Interviewer: What chemical problem does this site pose for a binder?

Designer: It mixes grease with charge. The target, a bacterial 3-hydroxyacyl-CoA dehydrogenase C-terminal domain-containing protein, presents nonpolar side chains on helices and a loop, with acidic and basic groups close by. A binder has to cover the former without stranding the latter. Every structure and outcome we discuss is computed, and none is measured.

Interviewer: The target sequence is: MLQATRKEALNLLDLGIASVEDIDQAVIKGLGYPMGPFQLLDLTGIDLAYHVGMEKYQASGNEDDKPSPTIVEKFNKGEWGKKVGKGFYTY

The starting design, a 91-residue minibinder, is: SLRGIVEFFVDSIRKIVDFLPDEAAEVTRDAVEAVLENANDAEIVIEKVEDAIRKHKEYLERHGEPNEVVEQMIELLKVFLDWVKEYKRSQ

Folding the sequences together gives this model.
Amino acid sequence: MLQATRKEALNLLDLGIASVEDIDQAVIKGLGYPMGPFQLLDLTGIDLAYHVGMEKYQASGNEDDKPSPTIVEKFNKGEWGKKVGKGFYTY
Amino acid sequence: SLRGIVEFFVDSIRKIVDFLPDEAAEVTRDAVEAVLENANDAEIVIEKVEDAIRKHKEYLERHGEPNEVVEQMIELLKVFLDWVKEYKRSQ
Repeated sequence: MLQATRKEALNLLDLGIASVEDIDQAVIKGLGYPMGPFQLLDLTGIDLAYHVGMEKYQASGNEDDKPSPTIVEKFNKGEWGKKVGKGFYTY
Repeated sequence: SLRGIVEFFVDSIRKIVDFLPDEAAEVTRDAVEAVLENANDAEIVIEKVEDAIRKHKEYLERHGEPNEVVEQMIELLKVFLDWVKEYKRSQ
């Protein structure tokens, strides 16, 4: 059984294949994980994920390290997660 | 499984540990080592996670100013703690 990763979850979302909620529930129910990747992003901060991703991208020059368009959009909108009341979910 | 819970949260912690202040990062790395070494004993894992939470809170008190990354690590550790406690209760 393959484990879902943050990168694969964001790719599925960006391609429009599945919703935020459906991906998180598939990970929780299907893999038995404590929480889904988007719940975790909201907990730890989308702004942190943006900065980590940008540091990796700048260091590698690899387009595959570039933060997903959704992460960039939410960062720019100030939708940074639970700490600000909105990320992938509303709190 | 307990090891599965530990590995999930350790992976999550490792994504952000390098963005912590040096003292808090060291506390976090010590805690990761301890929980991995004891990933078959929920009581010890609980003790080590509680100790890590306390040390991060003490860090914030000593420095007298907020640190968003330290605060986010505390919240992640609290969720980790809740999952290990629930695992232990279910045994």

How do they meet?

Designer: Through the binder's first and fourth helices. On the first, F8 and F9 lie against the target's loop around P34, S12 meets L40, and I16 and F19 reach L48. On the fourth, E68 and Q72 sit by the target's K83, while L76, V79 and W83 touch its T44, L43 and P34, respectively. Each variant is built on and compared with the best design so far, the incumbent.

Interviewer: Take W83F. The binder's tryptophan rests on the target's P34.

Designer: This replacement is expected to enhance affinity, and it is carried forward. Phenylalanine keeps the proline contact, although the binder's F19 loses the target's L48. Aromatic faces pair well with proline, and the smaller ring may simply fit better.

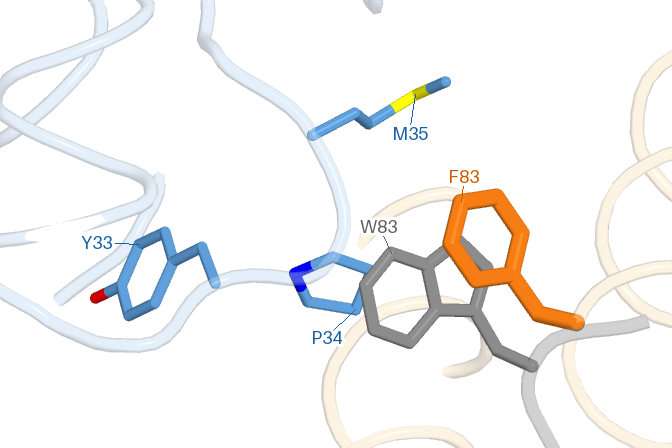
W83F beside the target's Y33, P34 and M35, with the old side chain gray, the new one orange and target residues blue. Throughout, dashed lines are the polar contacts of just the one model drawn; only those that persist from model to model count as bonds in the text.

Interviewer: What about Q72M+F80M? In the fourth helix, Q72 now only grazes the target's T44, G45, D47, L48 and K83, and F80 has no consistent target contact.

Designer: Computed binding goes down sharply, and no reliable complex emerges. Methionine may suit the polar surroundings of position 72 poorly, or losing F80 may disturb the binder's own packing. The two effects can't be separated.

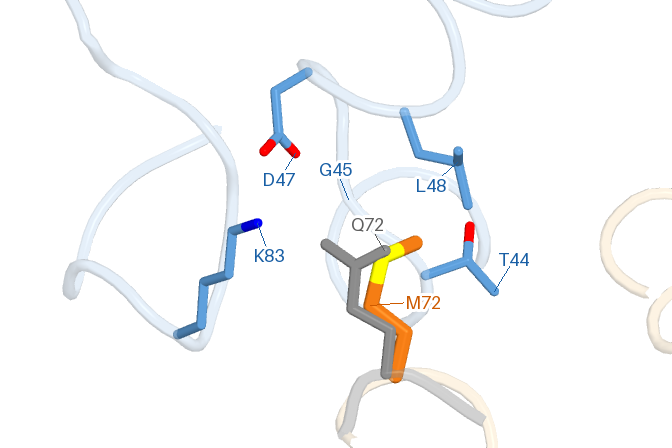
Q72M, laid onto the earlier design's pose, near the target's T44, D47 and K83.

Interviewer: And K15Q+Q72R? K15, in the first helix, leans on the target's Q3, and Q72 has those same light contacts.

Designer: The pair is predicted to boost binding and becomes the incumbent. Q15 hydrogen-bonds to the target's R6, and R72 forms a salt bridge with its D47. Elsewhere, the binder's F9 gains M35 and its E71 pairs with K83, while F19 leaves E55. Removing a positive charge near an arginine and adding one near an aspartate both make sense, so neither gets sole credit.

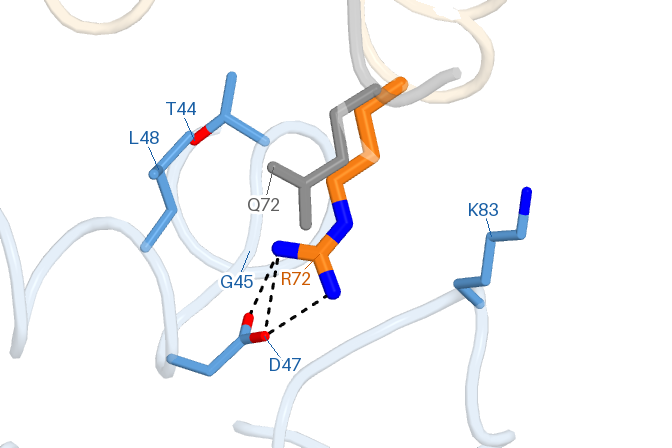
Q72R with the target's T44, G45, D47, L48 and K83.

Interviewer: How does F9Y+E71L fare? F9 covers the target's P34 and M35, and E71 has that salt bridge to K83.

Designer: It is far inferior by the score. Y9 moves to the target's L40, L71 finds no lasting partner, and the binder's F8 loses P34 and M35. R72 gains L48, but D11 loses L2. The added hydroxyl, the missing charge or both may be shifting the binder off the loop.

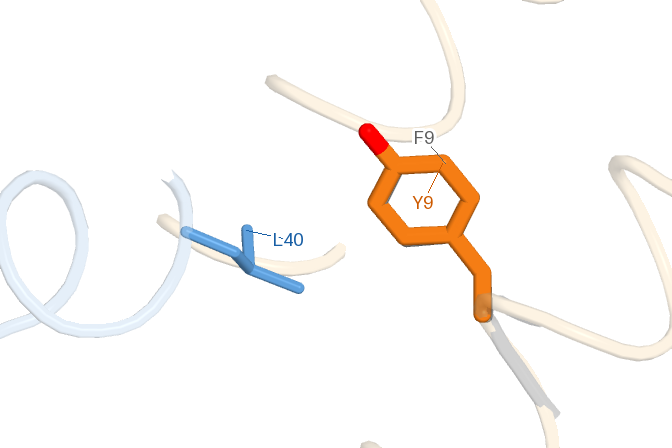
F9Y near the target's L40, with the old binder laid onto the new pose.

Interviewer: Consider F83M, where the binder's phenylalanine sits against the target's P34.

Designer: That is expected to reduce affinity. Methionine still reaches P34, but the binder's F9 loses the target's M35. A flexible chain probably supports this cluster less well than a flat ring.

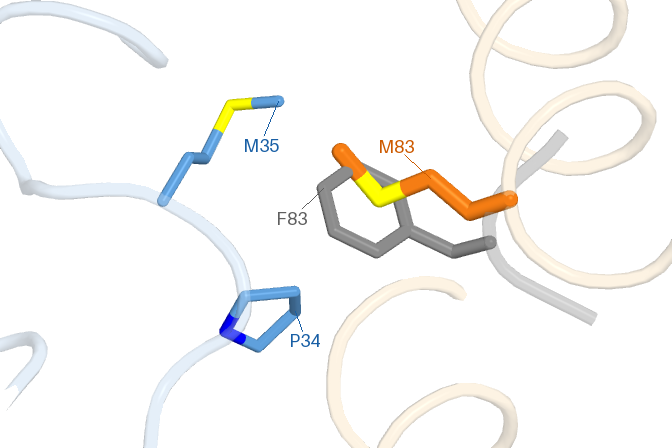
F83M next to the target's P34 and M35.

Interviewer: And F83L, at the same proline contact?

Designer: Computed binding goes down here too, so F83 stays. Leucine touches P34, and F9 again parts from the target's M35. Being nonpolar seems insufficient at this position, and ring shape likely matters.

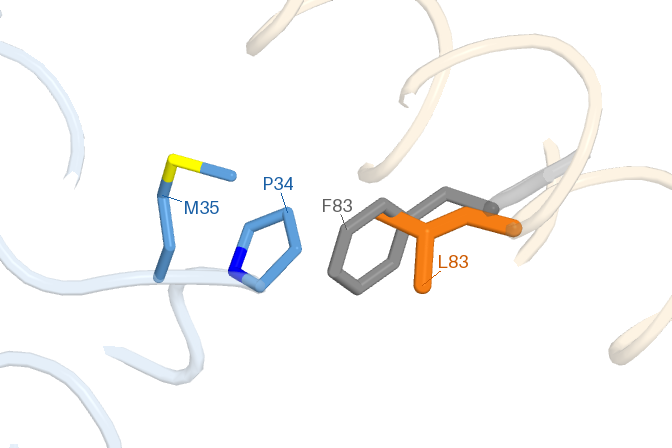
F83L next to the target's P34 and M35.

Interviewer: What does V79Q do? This fourth-helix valine contacts the target's L43.

Designer: Predicted binding is essentially unchanged, and the incumbent keeps its valine. Glutamine holds L43 and also reaches the target's M35. The cost of placing an amide by nonpolar groups may cancel the benefit of its extra reach.

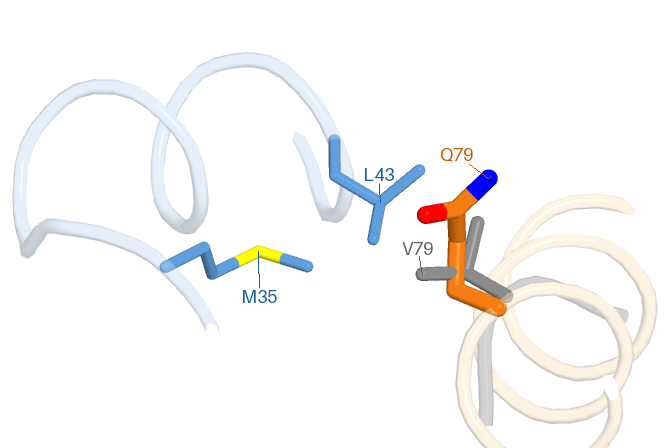
V79Q with the target's M35 and L43.

Interviewer: Then E75T, on the same helix, where the glutamate just brushes the target's L43?

Designer: The variant is inferior by the score. Threonine brushes L43 as well, so the contacts don't explain it. One possibility is that its branching near the backbone suits a helix less well.

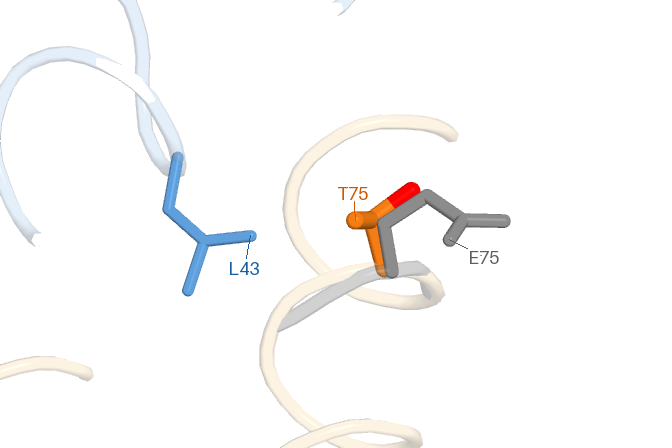
E75T near the target's L43.

Interviewer: Take F9Y+E68K. F9 lies on the target's P34 and M35, and the binder's E68 sits near D47, a charge of the same sign.

Designer: This is predicted to diminish binding greatly, and the model can't place the binder with confidence. Lysine might complement the target's D47, but it might also repel its K83. Both variants containing F9Y fare badly, which casts suspicion on tyrosine without isolating it.

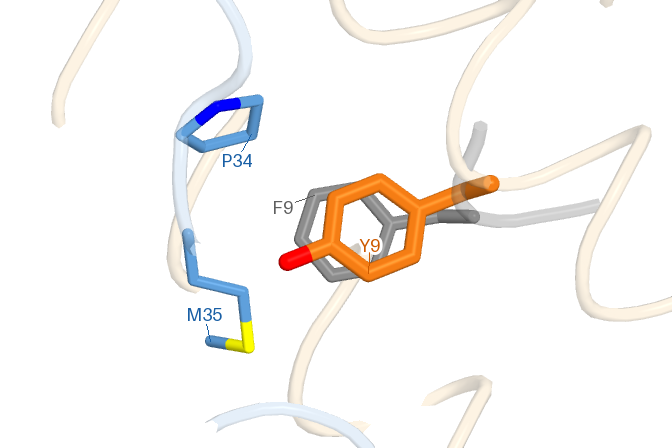
F9Y beside the target's P34 and M35.

Interviewer: What of E71Y+R72S? Those binder residues form salt bridges with the target's K83 and D47, respectively.

Designer: Computed binding goes down steeply, leaving no trustworthy pose. Neither new side chain is charged, so losing two neighboring ion pairs is a plausible cause, though I can't apportion the loss.

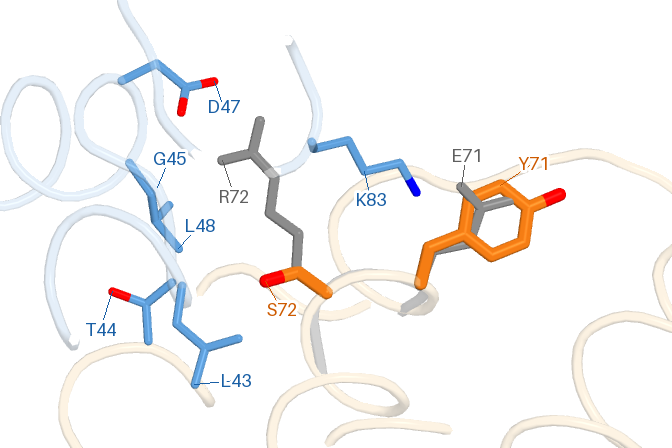
E71Y+R72S, laid onto the earlier design's pose, near the target's T44, D47 and K83.

Interviewer: And S12M? That first-helix serine sits against the target's L40.

Designer: It is expected to reduce affinity substantially. Methionine touches the target's L2, L40 and T44, but the binder's Q15 loses its hydrogen bond to R6, and L76 loses T44. The long side chain probably wedges the surfaces apart, so its added contacts come at its neighbors' expense.

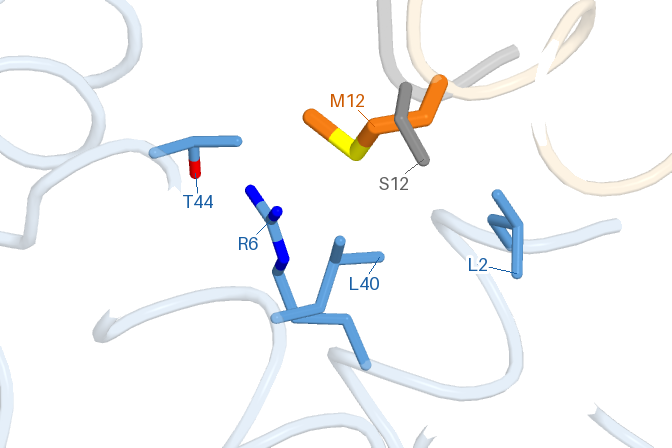
S12M among the target's L2, R6, L40 and T44.

Interviewer: How about Q15A+F83W? Q15 hydrogen-bonds to the target's R6, and F83 rests on its P34.

Designer: By the score, that combination is inferior. Alanine only skims R6 and V52, while tryptophan keeps P34. The binder's R72 gains contact with the target's L48 and K83, but E71 loses its salt bridge. The earlier comparison favors phenylalanine over tryptophan, and the missing hydrogen bond may contribute too.

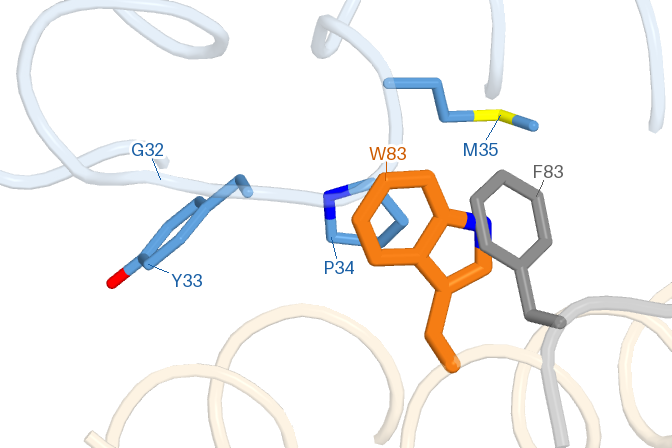
F83W by the target's G32, Y33, P34 and M35.

Interviewer: What happens with F8I? The first-helix phenylalanine spans the target's L2, Y33, P34 and M35.

Designer: The replacement is predicted to diminish binding. Isoleucine keeps only Y33 from that set and picks up L40. The binder's F9 loses P34 and S12 loses L40, although F19 regains E55. A broad ring apparently fills this space in a way a compact, branched chain can't.

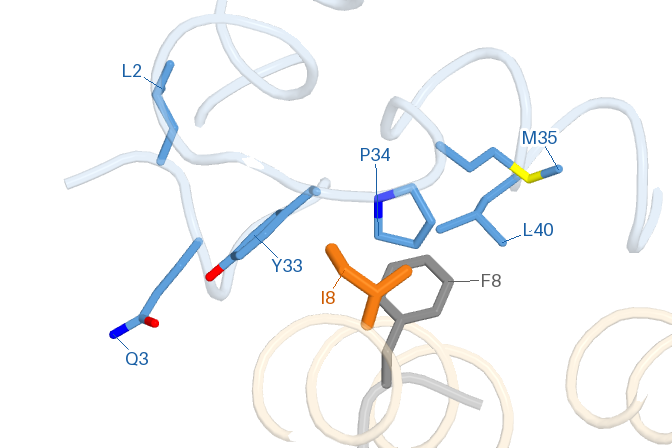
F8I with the target's L2, Y33, P34, M35 and L40.

Interviewer: And F8Q+R72V, which alters that same ring and the arginine paired with the target's D47?

Designer: Computed binding goes down a long way, and the docking becomes uncertain. Glutamine brings a polar group to a greasy patch, and valine can't form a salt bridge. Either could be responsible.

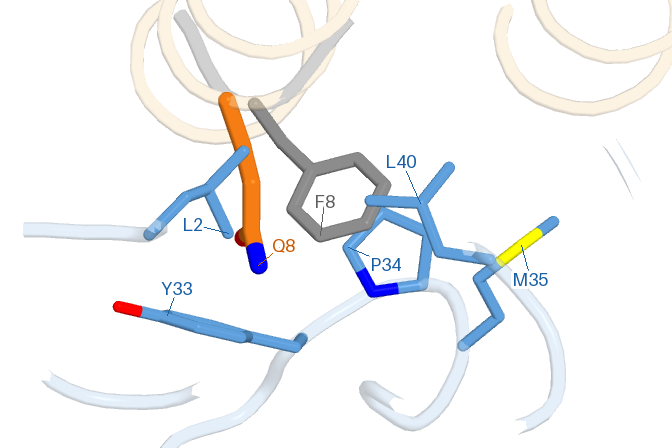
F8Q, laid onto the earlier design's pose, near the target's L2, Y33, P34 and M35.

Interviewer: Consider D11E+F19R, both in the first helix. D11 touches the target's L2, and F19 its V52.

Designer: This variant is superior by the score and takes over as incumbent. E11 lies against the target's M1 and L2 and hydrogen-bonds to their backbone. R19 contacts L48 and V52 and makes a salt bridge with E55. Glutamate offers extra reach, while arginine offers a nonpolar stem with a charged tip. Both could help, and their shares are unknown.

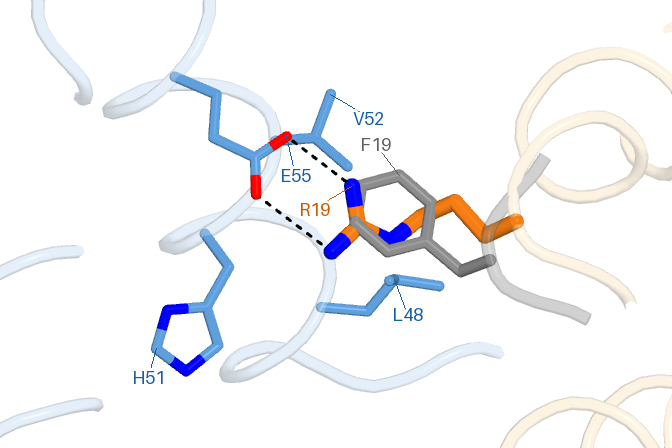
F19R with the target's L48, H51, V52 and E55.

Interviewer: What about R19F+R72Q? R19 has the contacts you just described, and R72 pairs with the target's D47 and hydrogen-bonds to the backbone of T44.

Designer: It is expected to reduce affinity severely, with no dependable pose, so both arginines remain. Removing the partners of two target acids probably hurts. Still, the starting design docks with F19 and Q72, so those bridges alone don't explain a drop this large.

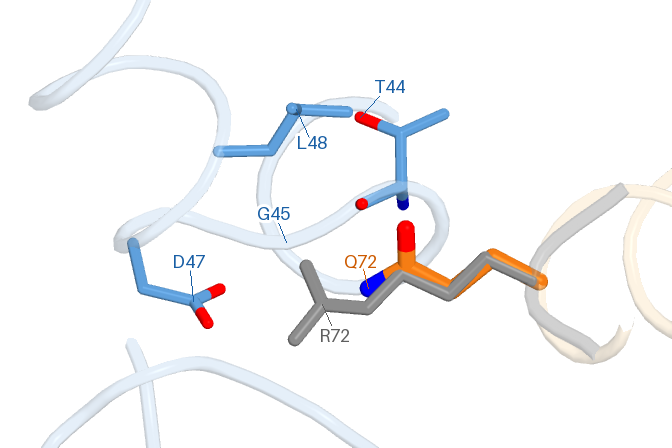
R72Q, laid onto the earlier design's pose, beside the target's T44, G45, D47 and L48.

Interviewer: Then E68D? The binder's glutamate is still close to the target's negative D47.

Designer: Computed binding goes up, and the replacement is kept. Aspartate remains near D47 but also forms a salt bridge with the target's K83, while the binder's F9 loses M35. The shorter chain may hold its charge in a better place for the lysine.

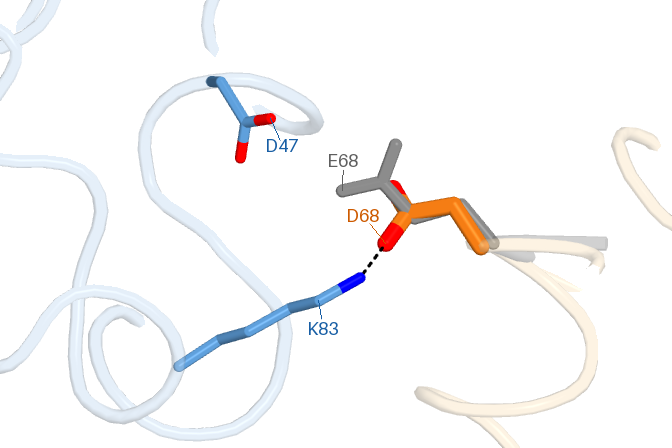
E68D with the target's D47 and K83.

Interviewer: And S12A, where the serine meets the target's L40?

Designer: It is predicted to boost binding, so it joins the incumbent. Alanine keeps L40, and the binder's F9 recovers M35, though L76 loses T44. Alanine favors helices and avoids burying a hydroxyl against leucine. Set beside the methionine result, this suggests a tight, nonpolar spot.

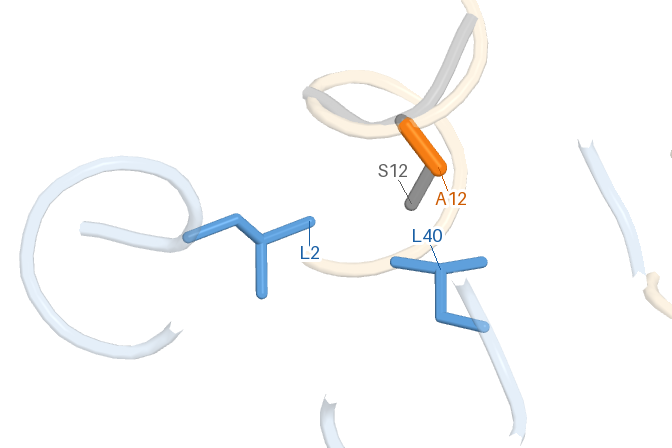
S12A near the target's L2 and L40.

Interviewer: How does Q15V fare, given the glutamine's hydrogen bond to the target's R6?

Designer: It comes out inferior by the score, and Q15 stays. Valine makes only faint contact with the target's Q3. Like alanine, it has no side-chain group to accept a hydrogen bond from arginine, which likely matters here.

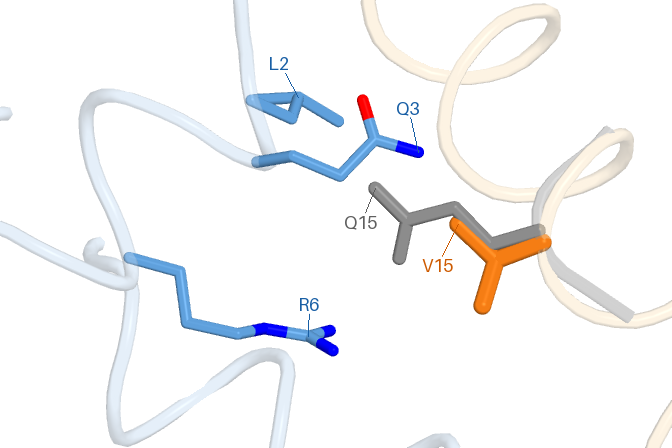
Q15V near the target's L2, Q3 and R6.

Interviewer: Which design is best overall?

Designer: The one carrying D11E+S12A+K15Q+F19R+E68D+Q72R+W83F. It is far superior to the start by the score, and its interface is predicted with confidence, though whether it really binds is unknown.

Its sequence is: SLRGIVEFFVEAIRQIVDRLPDEAAEVTRDAVEAVLENANDAEIVIEKVEDAIRKHKEYLERHGEPNDVVERMIELLKVFLDFVKEYKRSQ

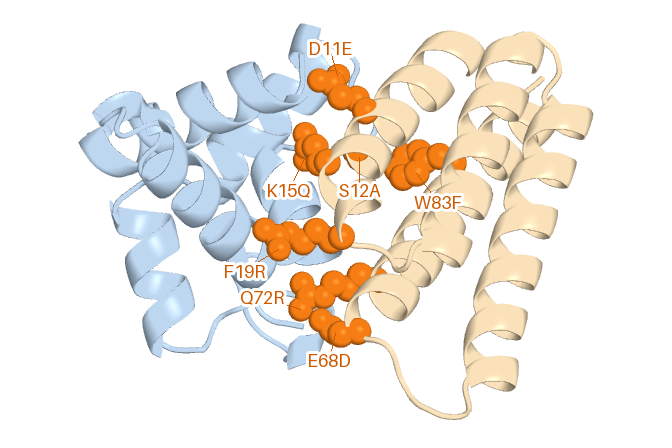
The whole final complex, with the target pale blue, the binder pale orange and side chains that differ from the start as orange spheres.

Interviewer: So what does this target want from a binder?

Designer: The predictions favor a cluster of phenylalanines at binder positions 8, 9 and 83 over the target's Y33, P34 and M35 loop. They favor a small, nonpolar residue at 12 against the target's L40. The binder's I16 covers L48, and its L76 and V79 cover L43, with glutamine tolerated at 79.

Around that center, they favor polar groups of matching charge and reach. That means binder E11 for the backbone at the start of the target's chain, Q15 for R6, R19 for E55, R72 for D47, and D68 and E71 for the target's K83. The support for 11, 19, 71 and 72 comes from paired replacements, so their individual weights are uncertain.

They argue against bulk at binder position 12, aliphatic substitutes at 8 or 83, tryptophan at 83, small nonpolar residues at 15 and threonine at 75. Tyrosine at 9 is suspect, as is stripping away the salt bridges. An added contact seems worth having only if it leaves the neighboring ones well seated.